Researcher: The target is an IPT/TIG domain-containing protein from Rhodobacterales: MNIILSPVRLDTQLELFKSGDTLTINGEAFDFSALPAGATLPRAAINCDWIAGDVTRDEAGVLTVPVVLPHGGNAPEETCFPEPLVDVPDGPVELPPYNTEEILE

The starting binder is a nanobody, numbered sequentially rather than by an antibody scheme: EVQLVESGGGLVQPGGSLRLSCAASGGTISNKPVGWFRQAPGKEREFVAAIYRSLGITAYADSVKGRFTISADNSKNTAYLQMNSLKPEDTAVYYCAKKRSRSSSDWGQGTLVTVSS

Predicted complex (target, then binder):
């Protein structure tokens, strides 16, 4: 599974968890196992605002899931211009940081 | 270090089209992600589109999907943003950027796009 990150200035934070063809988004599971190789699941058919576009499975069976990446007003460049997450392992998905961490007092 | 120069901005009526170019010099764009960003007056800079040629993948902000297309031509060392069905809310300075590393990018100076009747 590859995850494409579309950065958006949002106050709400995102948690992703991957298990096989299932992506859990802020505690709600979305199972893409029924999507055939070479097929596209239109964004409009997915009832989730965190999905940023059409979900595809290529001819080799690899899913690509576009996801909204929320960031703050002080987000680092790795979050404002993120790289795709390629061959994501099962478990919690590591995301670029919401804001640059600052040393407080 | 790569210098990026945007061009193709201008004044256009709603429903019109423009093609922006991002010409690179001092290095190549062929292997690195390239993106377009925009900043409207009084707003923060926002993501518009990116192309990840090593993966054959493009990404778009929701507000521009189906209207904008990012592409690149390696022979001209240039990336493009084709903007169709333009709306007044697309008015902004448009910047291109090329990734250098996970945490750094080279940025252009910007080109102004104004969509007004």
């Amino acid at each position: 599974m590859n995850i494409i990150l579309s950065p958006v200035r949002l106050d709400t934070q995102l948690e992703l968890f991957k298990s096989g063809d299932t992506l859990t988004i802020n505690g709600e599971a979305f199972d893409f196992s029924a999507l055939p190789a070479g097929a596209t699941l239109p964004r409009a058919a997915i009832n989730c605002d965190w999905i940023a576009g059409d979900v595809t499975r290529d001819e080799a069976g690899v899913l690509t899931v576009p996801v909204v990446l929320p960031h703050g007003g002080n987000a680092p460049e790795e979050t404002c211009f993120p790289e795709p997450l390629v061959d994501v392992p099962d478990g919690p998905v590591e995301l670029p940081p919401y804001n640059t961490e600052e040393i407080l007092e | 270090e790569v210098q990026l120069v945007e061009s193709g901005g201008g004044l256009v009526q709603p429903g019109g089209s423009l093609r922006l170019s991002c010409a690179a010099s001092g290095g190549t764009i062929s292997n690195k992600p390239v993106g377009w960003f925009r900043q409207a007056p009084g707003k923060e800079r926002e993501f518009v589109a990116a192309i990840y040629r090593s993966l054959g993948i493009t990404a778009y902000a929701d507000s521009v999907k189906g209207r904008f297309t990012i592409s690149a031509d390696n022979s001209k060392n240039t990336a493009y943003l084709q903007m169709n069905s333009l709306k007044p809310e697309d008015t902004a300075v448009y910047y291109c950027a090329k990734k250098r590393s996970r945490s750094s990018s080279d940025w252009g100076q910007g080109t102004l796009v104004t969509v007004s009747s």

What does the site look like?

Modeller: The target offers strand residues N2, I4, S6, P7 and R9, acidic helical residues E77 and E78, and loop residues including F81, E83 and P84. The binder's P33, F37, A97 and K99 surround target F81, while its CDR2 loop lies over target I4 and P84. Every structure and binding outcome here is computed, and none is measured.

Researcher: In the first round, is binding impaired by G35W+K99T?

Modeller: Yes, severely, by prediction. No reliable pose emerges. The binder's K99, in CDR3, rests against target F81 and hydrogen-bonds to its backbone. Threonine may be too short for that, and tryptophan may crowd the space at G35 in CDR1.

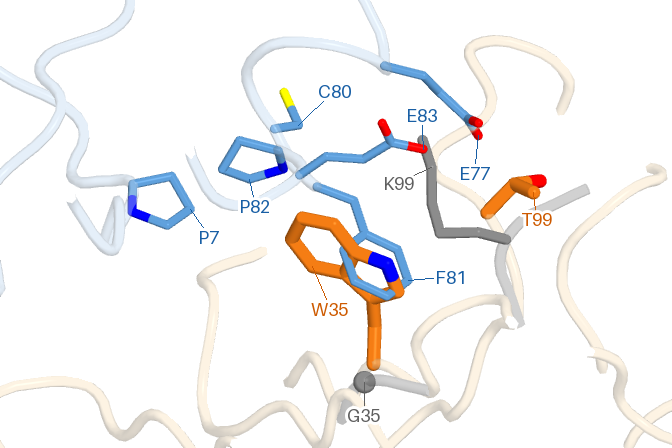
G35W+K99T overlaid on the earlier pose near target F81, with old side chains gray, new ones orange and target residues blue. The close-ups each come from a single predicted structure, whose polar contacts are dashed; the text counts only contacts that most of the models share.

Researcher: Is V34A+I57A likely to make the binder stickier toward the target?

Modeller: Yes, likely stickier, and this becomes the running best. Position 34 in CDR1 still only grazes target F81, and A57 in CDR2 gives up most of isoleucine's contact with target I4. Binder K32 gains a salt bridge to target E83, so the smaller side chains may let the loops settle differently.

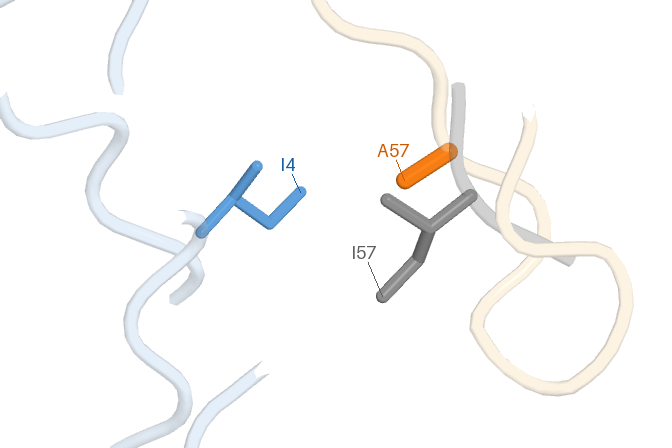
I57A beside target I4.

Researcher: Is the binder worse after A50P+K99R than the running best?

Modeller: Yes, it is predicted to bind far worse, with no dependable pose. Arginine keeps lysine's charge, but its broader tip may fit poorly against target F81. Proline could equally distort the backbone at the start of CDR2.

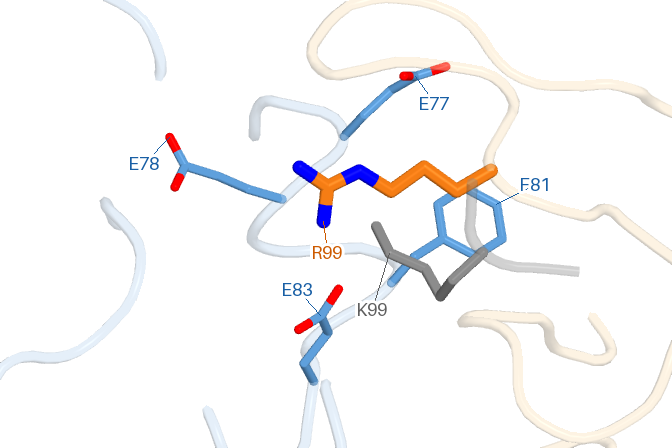
K99R near target E77, E78, F81 and E83.

Researcher: Is binding impaired by K32R+S103Y?

Modeller: Not at all; predicted binding is enhanced, and both carry forward. R32 in CDR1 keeps the salt bridge to target E83. In CDR3, Y103 lies against target E78, which serine hardly reached. Binder P33 also gains contact with target E83, while binder S105 loses a hydrogen bond to target E77. The added contact surface plausibly outweighs that loss.

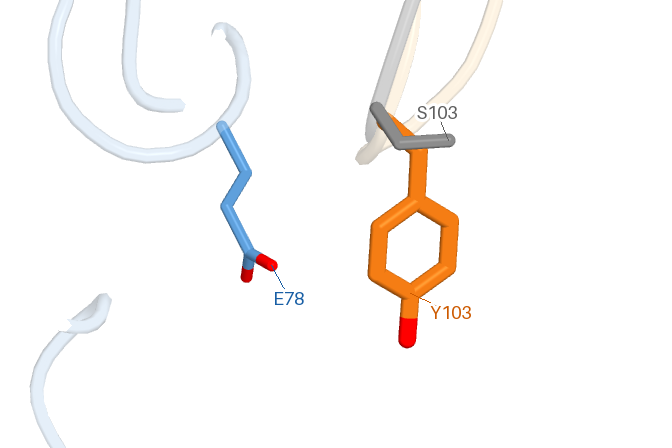
S103Y beside target E78.

Researcher: Is Y52L+S104T likely to make it stickier?

Modeller: No, likely far less sticky. In CDR2, Y52 covers target I4 and P84, whereas leucine here reaches only P84, and binder L55 loses its own contact with P84. Position 104 in CDR3 skims target E77 either way. Thinner packing could contribute, but the substitutions can't be separated.

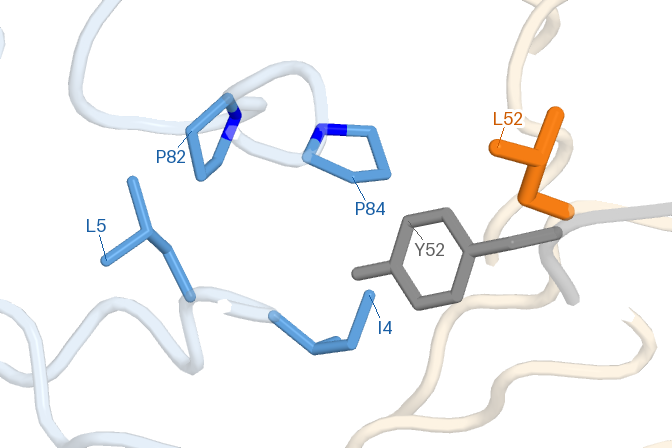
Y52L among target I4, L5, P82 and P84.

Researcher: Does R32H+L55Y leave a worse binder than the running best?

Modeller: Yes, the prediction is worse. Histidine, shorter and mostly neutral, drops the salt bridge to target E83, and binder P33 and K99 lose touch with that glutamate too. Y55 trades target N2 and I4 for V86, keeping P84. New hydrogen bonds from binder Y52 and S105 apparently don't compensate.

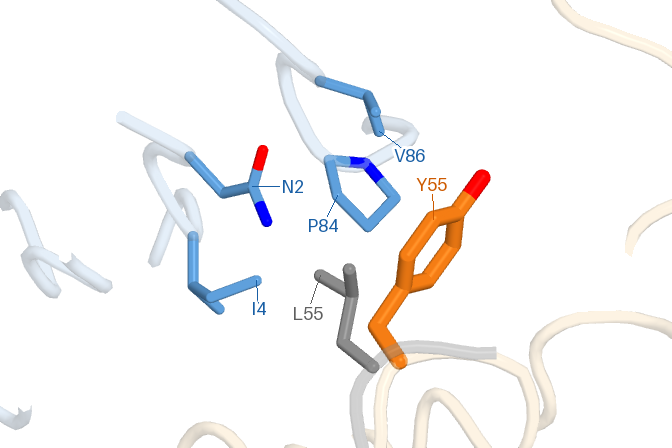
L55Y near target N2, I4, P84 and V86.

Researcher: Is binding impaired by K99W+Y103N?

Modeller: Yes, heavily impaired in the model, which finds no convincing pose. Tryptophan replaces the slender lysine lying against target F81 and E83, and asparagine removes the ring against target E78. Either change could be responsible.

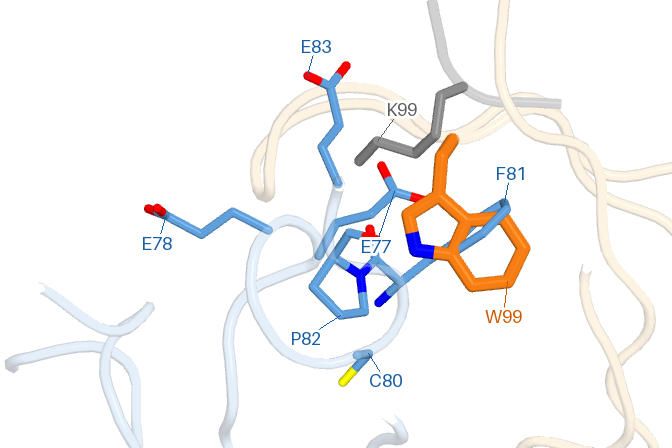
K99W overlaid on the earlier pose near target F81 and E83.

Researcher: Is A57G+S101T likely to make it stickier?

Modeller: No, likely less sticky. Position 57 still brushes target I4, position 101 in CDR3 still brushes target E83, and binder S105 regains a hydrogen bond to target E77. These contacts don't explain the decline, though glycine may loosen CDR2.

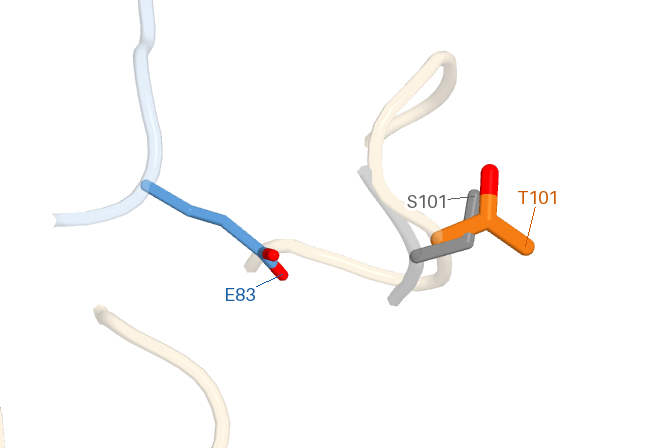
S101T beside target E83.

Researcher: Is it a worse binder after R32M+Y52R?

Modeller: Yes, computed binding is far worse, and the pose is uncertain. Methionine cannot form a salt bridge with target E83, while arginine brings a charge to the nonpolar patch at target I4 and P84. Both look like chemical mismatches.

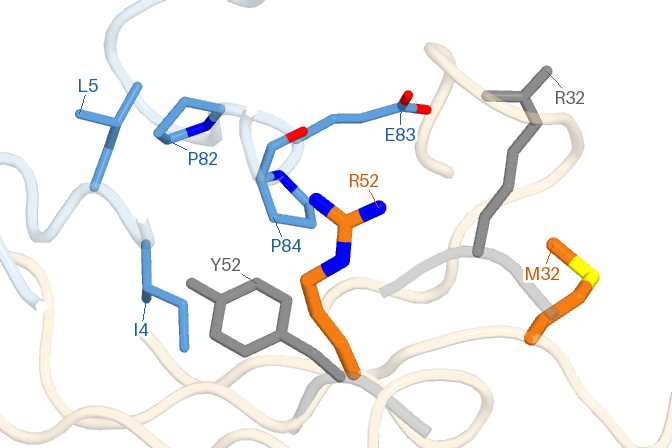
R32M+Y52R overlaid on the earlier pose near target I4, E83 and P84.

Researcher: Is binding impaired by Y52V+K98Y?

Modeller: Yes, it is expected to suffer greatly. Valine keeps target P84 but loses I4, and position 98 in CDR3 remains marginal to target F81. Binder P33 loses target E83, although binder A57 and S105 gain contacts. Valine may be too short, or Y98 may disturb its loop.

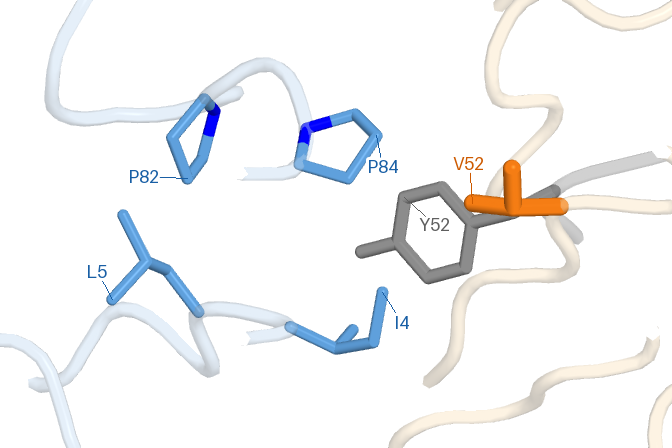
Y52V near target I4 and P84.

Researcher: Is K98M+S104Y likely to make it stickier?

Modeller: No, likely much less sticky, without a trustworthy pose. The original residues scarcely meet target F81 and E77, so lost contacts explain little. They may instead help shape CDR3.

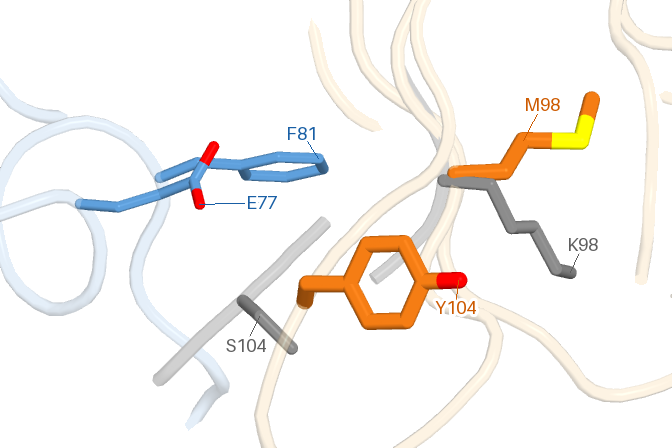
K98M+S104Y overlaid on the earlier pose near target E77 and F81.

Researcher: Does Y52L+R53F make a worse binder than the running best?

Modeller: No, it is predicted to bind better, and becomes the running best. L52 now sits against target I4 and gives up P84, while neither residue at 53 in CDR2 contacts the target consistently. The contacts don't account for the gain. Since Y52L fared badly with S104T, its partner substitution seems to matter, with F53 perhaps acting through loop shape.

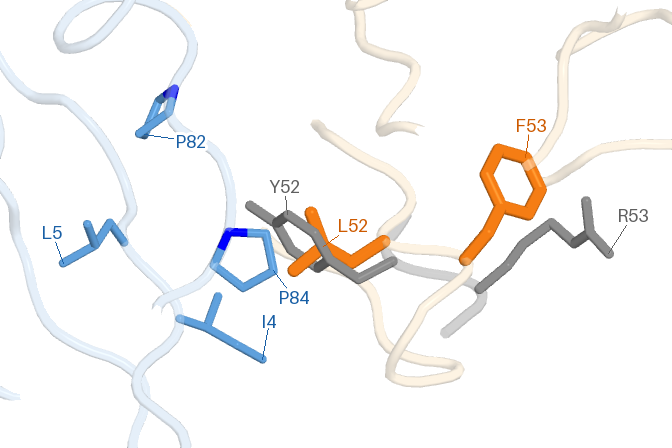
Y52L+R53F near target I4 and P84.

Researcher: Is binding impaired by A97P+Y103K?

Modeller: Yes, drastically, in a prediction with no settled pose. Binder A97 nestles against target F81, and proline could deform that base of CDR3. Lysine's charge ought to suit target E78, though the tyrosine ring is lost.

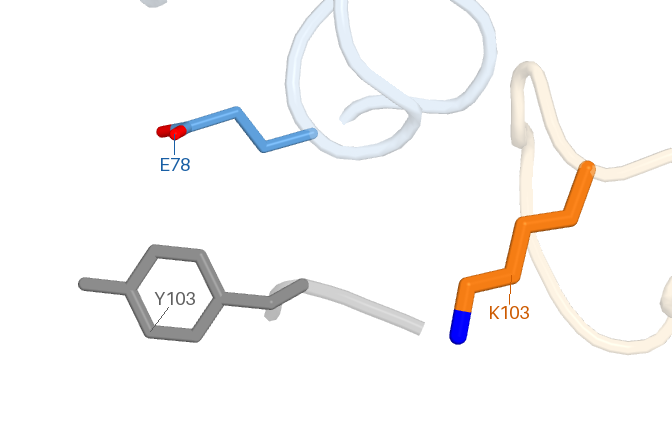
Y103K overlaid on the earlier pose beside target E78.

Researcher: Is K98S+Y103R likely to make it stickier?

Modeller: No, likely less sticky. Arginine keeps the contact with target E78 and adds a salt bridge, while position 98 stays peripheral to target F81. Those contacts look favorable, so the cost may lie in losing a structural role of K98.

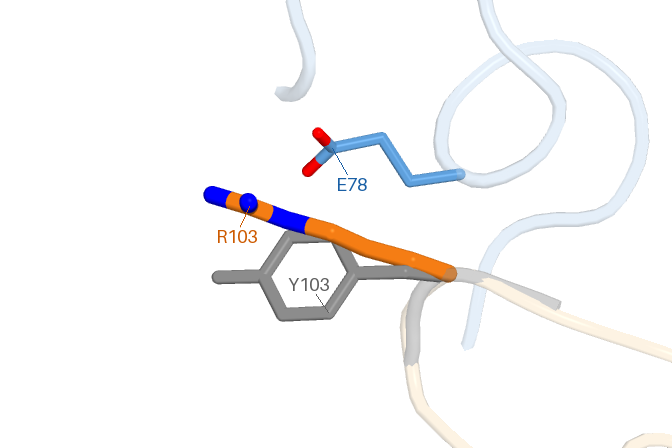
Y103R beside target E78.

Researcher: Is it a worse binder after L55T+S105V?

Modeller: Yes, modelled binding is far worse, with no credible pose. Binder L55 spans target N2, I4 and P84, probably too far for threonine. Valine also removes the hydroxyl through which S105 in CDR3 can hydrogen-bond to target E77.

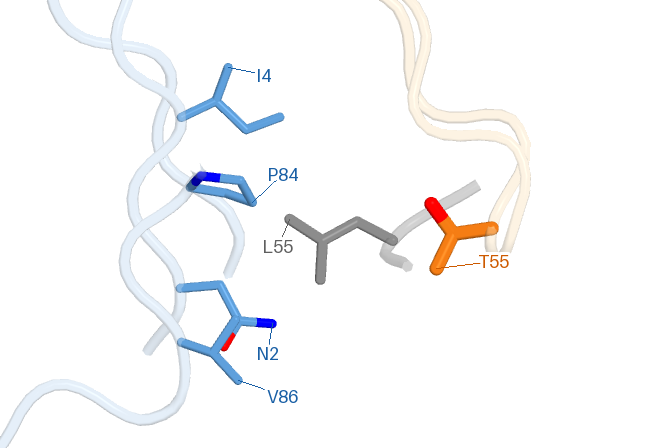
L55T overlaid on the earlier pose near target N2, I4 and P84.

Researcher: Is binding impaired by L52E+Y103E?

Modeller: Yes, predicted binding falls sharply. E103 puts a negative charge close to target E78, and E52 leaves target I4 for P84. Binder L55 also loses target I4, and binder P33 loses target F81. Repulsion and poorer nonpolar packing probably both contribute.

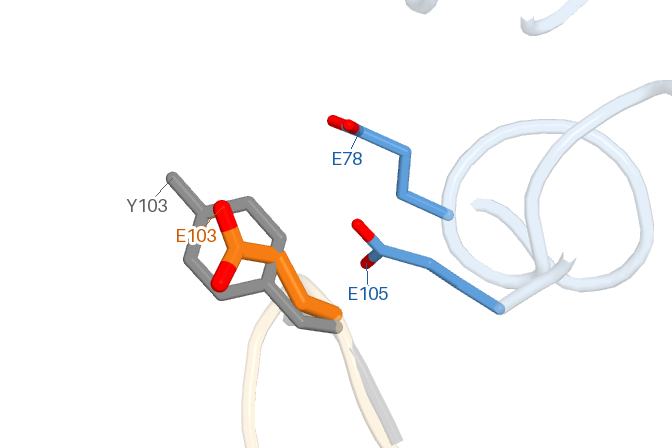
Y103E near target E78 and E105.

Researcher: Is A59K+K98Y likely to make it stickier?

Modeller: No, likely far less sticky, and no firm pose appears. A59 in CDR2 lightly touches target I4 and S6, where lysine may lack room. K98Y also featured in an earlier large loss, again with a partner.

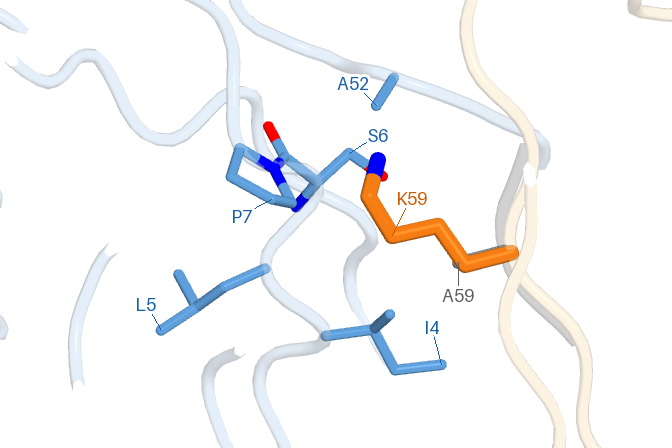
A59K overlaid on the earlier pose near target I4 and S6.

Researcher: Is it worse than the running best after A97F+R102Y?

Modeller: Yes, far worse by prediction, with the pose unresolved. Phenylalanine may collide with target F81 where alanine fits, and tyrosine removes the salt bridge from R102 in CDR3 to target E78.

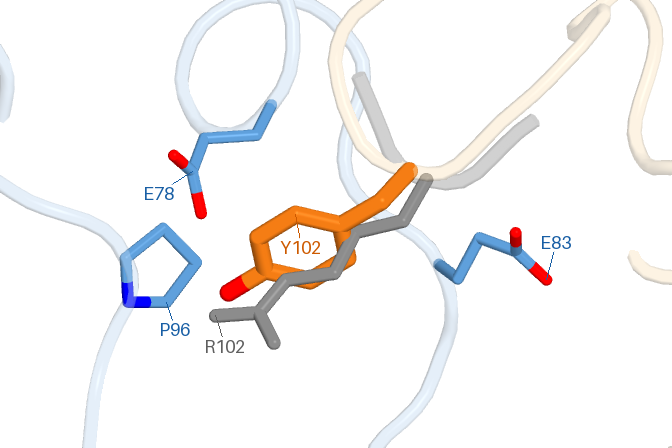
R102Y overlaid on the earlier pose near target E78 and E83.

Researcher: Is binding impaired by P33S+Y103R?

Modeller: No, predicted binding is roughly preserved, and the running best stands. Serine keeps target F81 but loses E83, while R103 again lies against target E78 and forms a salt bridge. The effects may be small or may cancel. This adds to the suspicion that K98S caused the earlier decline.

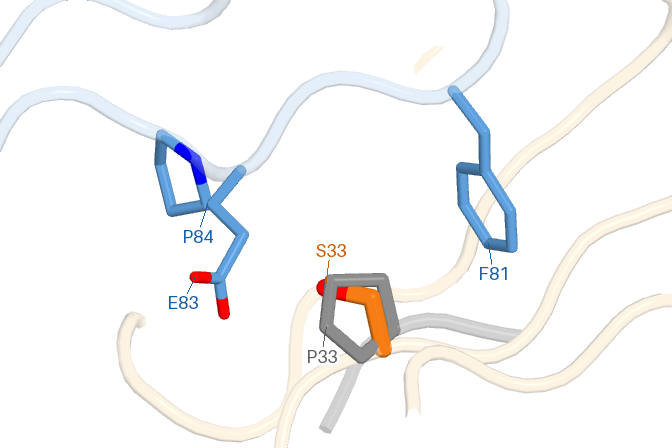
P33S near target F81, E83 and P84.

Researcher: Which design is best overall?

Modeller: The one carrying K32R+V34A+Y52L+R53F+I57A+S103Y, predicted to bind far better than the start, with a confidently modelled interface: EVQLVESGGGLVQPGGSLRLSCAASGGTISNRPAGWFRQAPGKEREFVAAILFSLGATAYADSVKGRFTISADNSKNTAYLQMNSLKPEDTAVYYCAKKRSRYSSDWGQGTLVTVSS

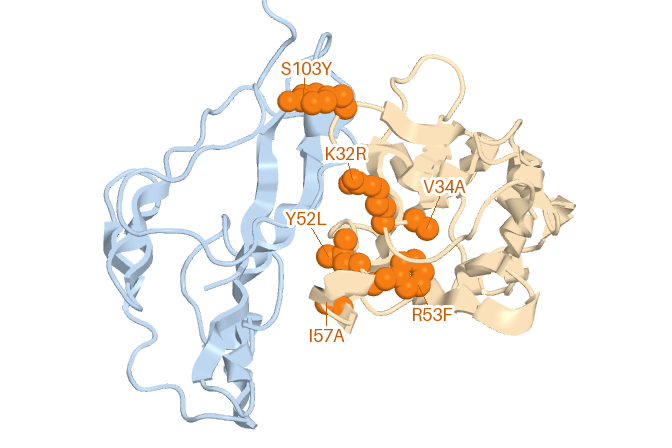
The final complex, with the target pale blue, the binder pale orange and side chains that differ from the start as orange spheres.

Researcher: What does this target want from a binder?

Modeller: The predictions favor enclosing target F81 with the binder's F37, a small residue at 33, A97 and K99. The target's acidic residues suit R32 opposite E83, R102 and tyrosine or possibly arginine at 103 opposite E78, and hydrogen-bonding S105 and W107 opposite E77. The target's I4 and P84 patch suits nonpolar L52 and L55, accompanied by F53 and A57. Binder E44 and F47, never varied, hold target R9 and the S6 and P7 stretch.

The predictions discourage charge at binder position 52, an acid at 103, bulk at 35 or 97, proline at 50 or 97, and replacing K98 or K99. Every substitution came paired, so these preferences for individual positions remain inferences.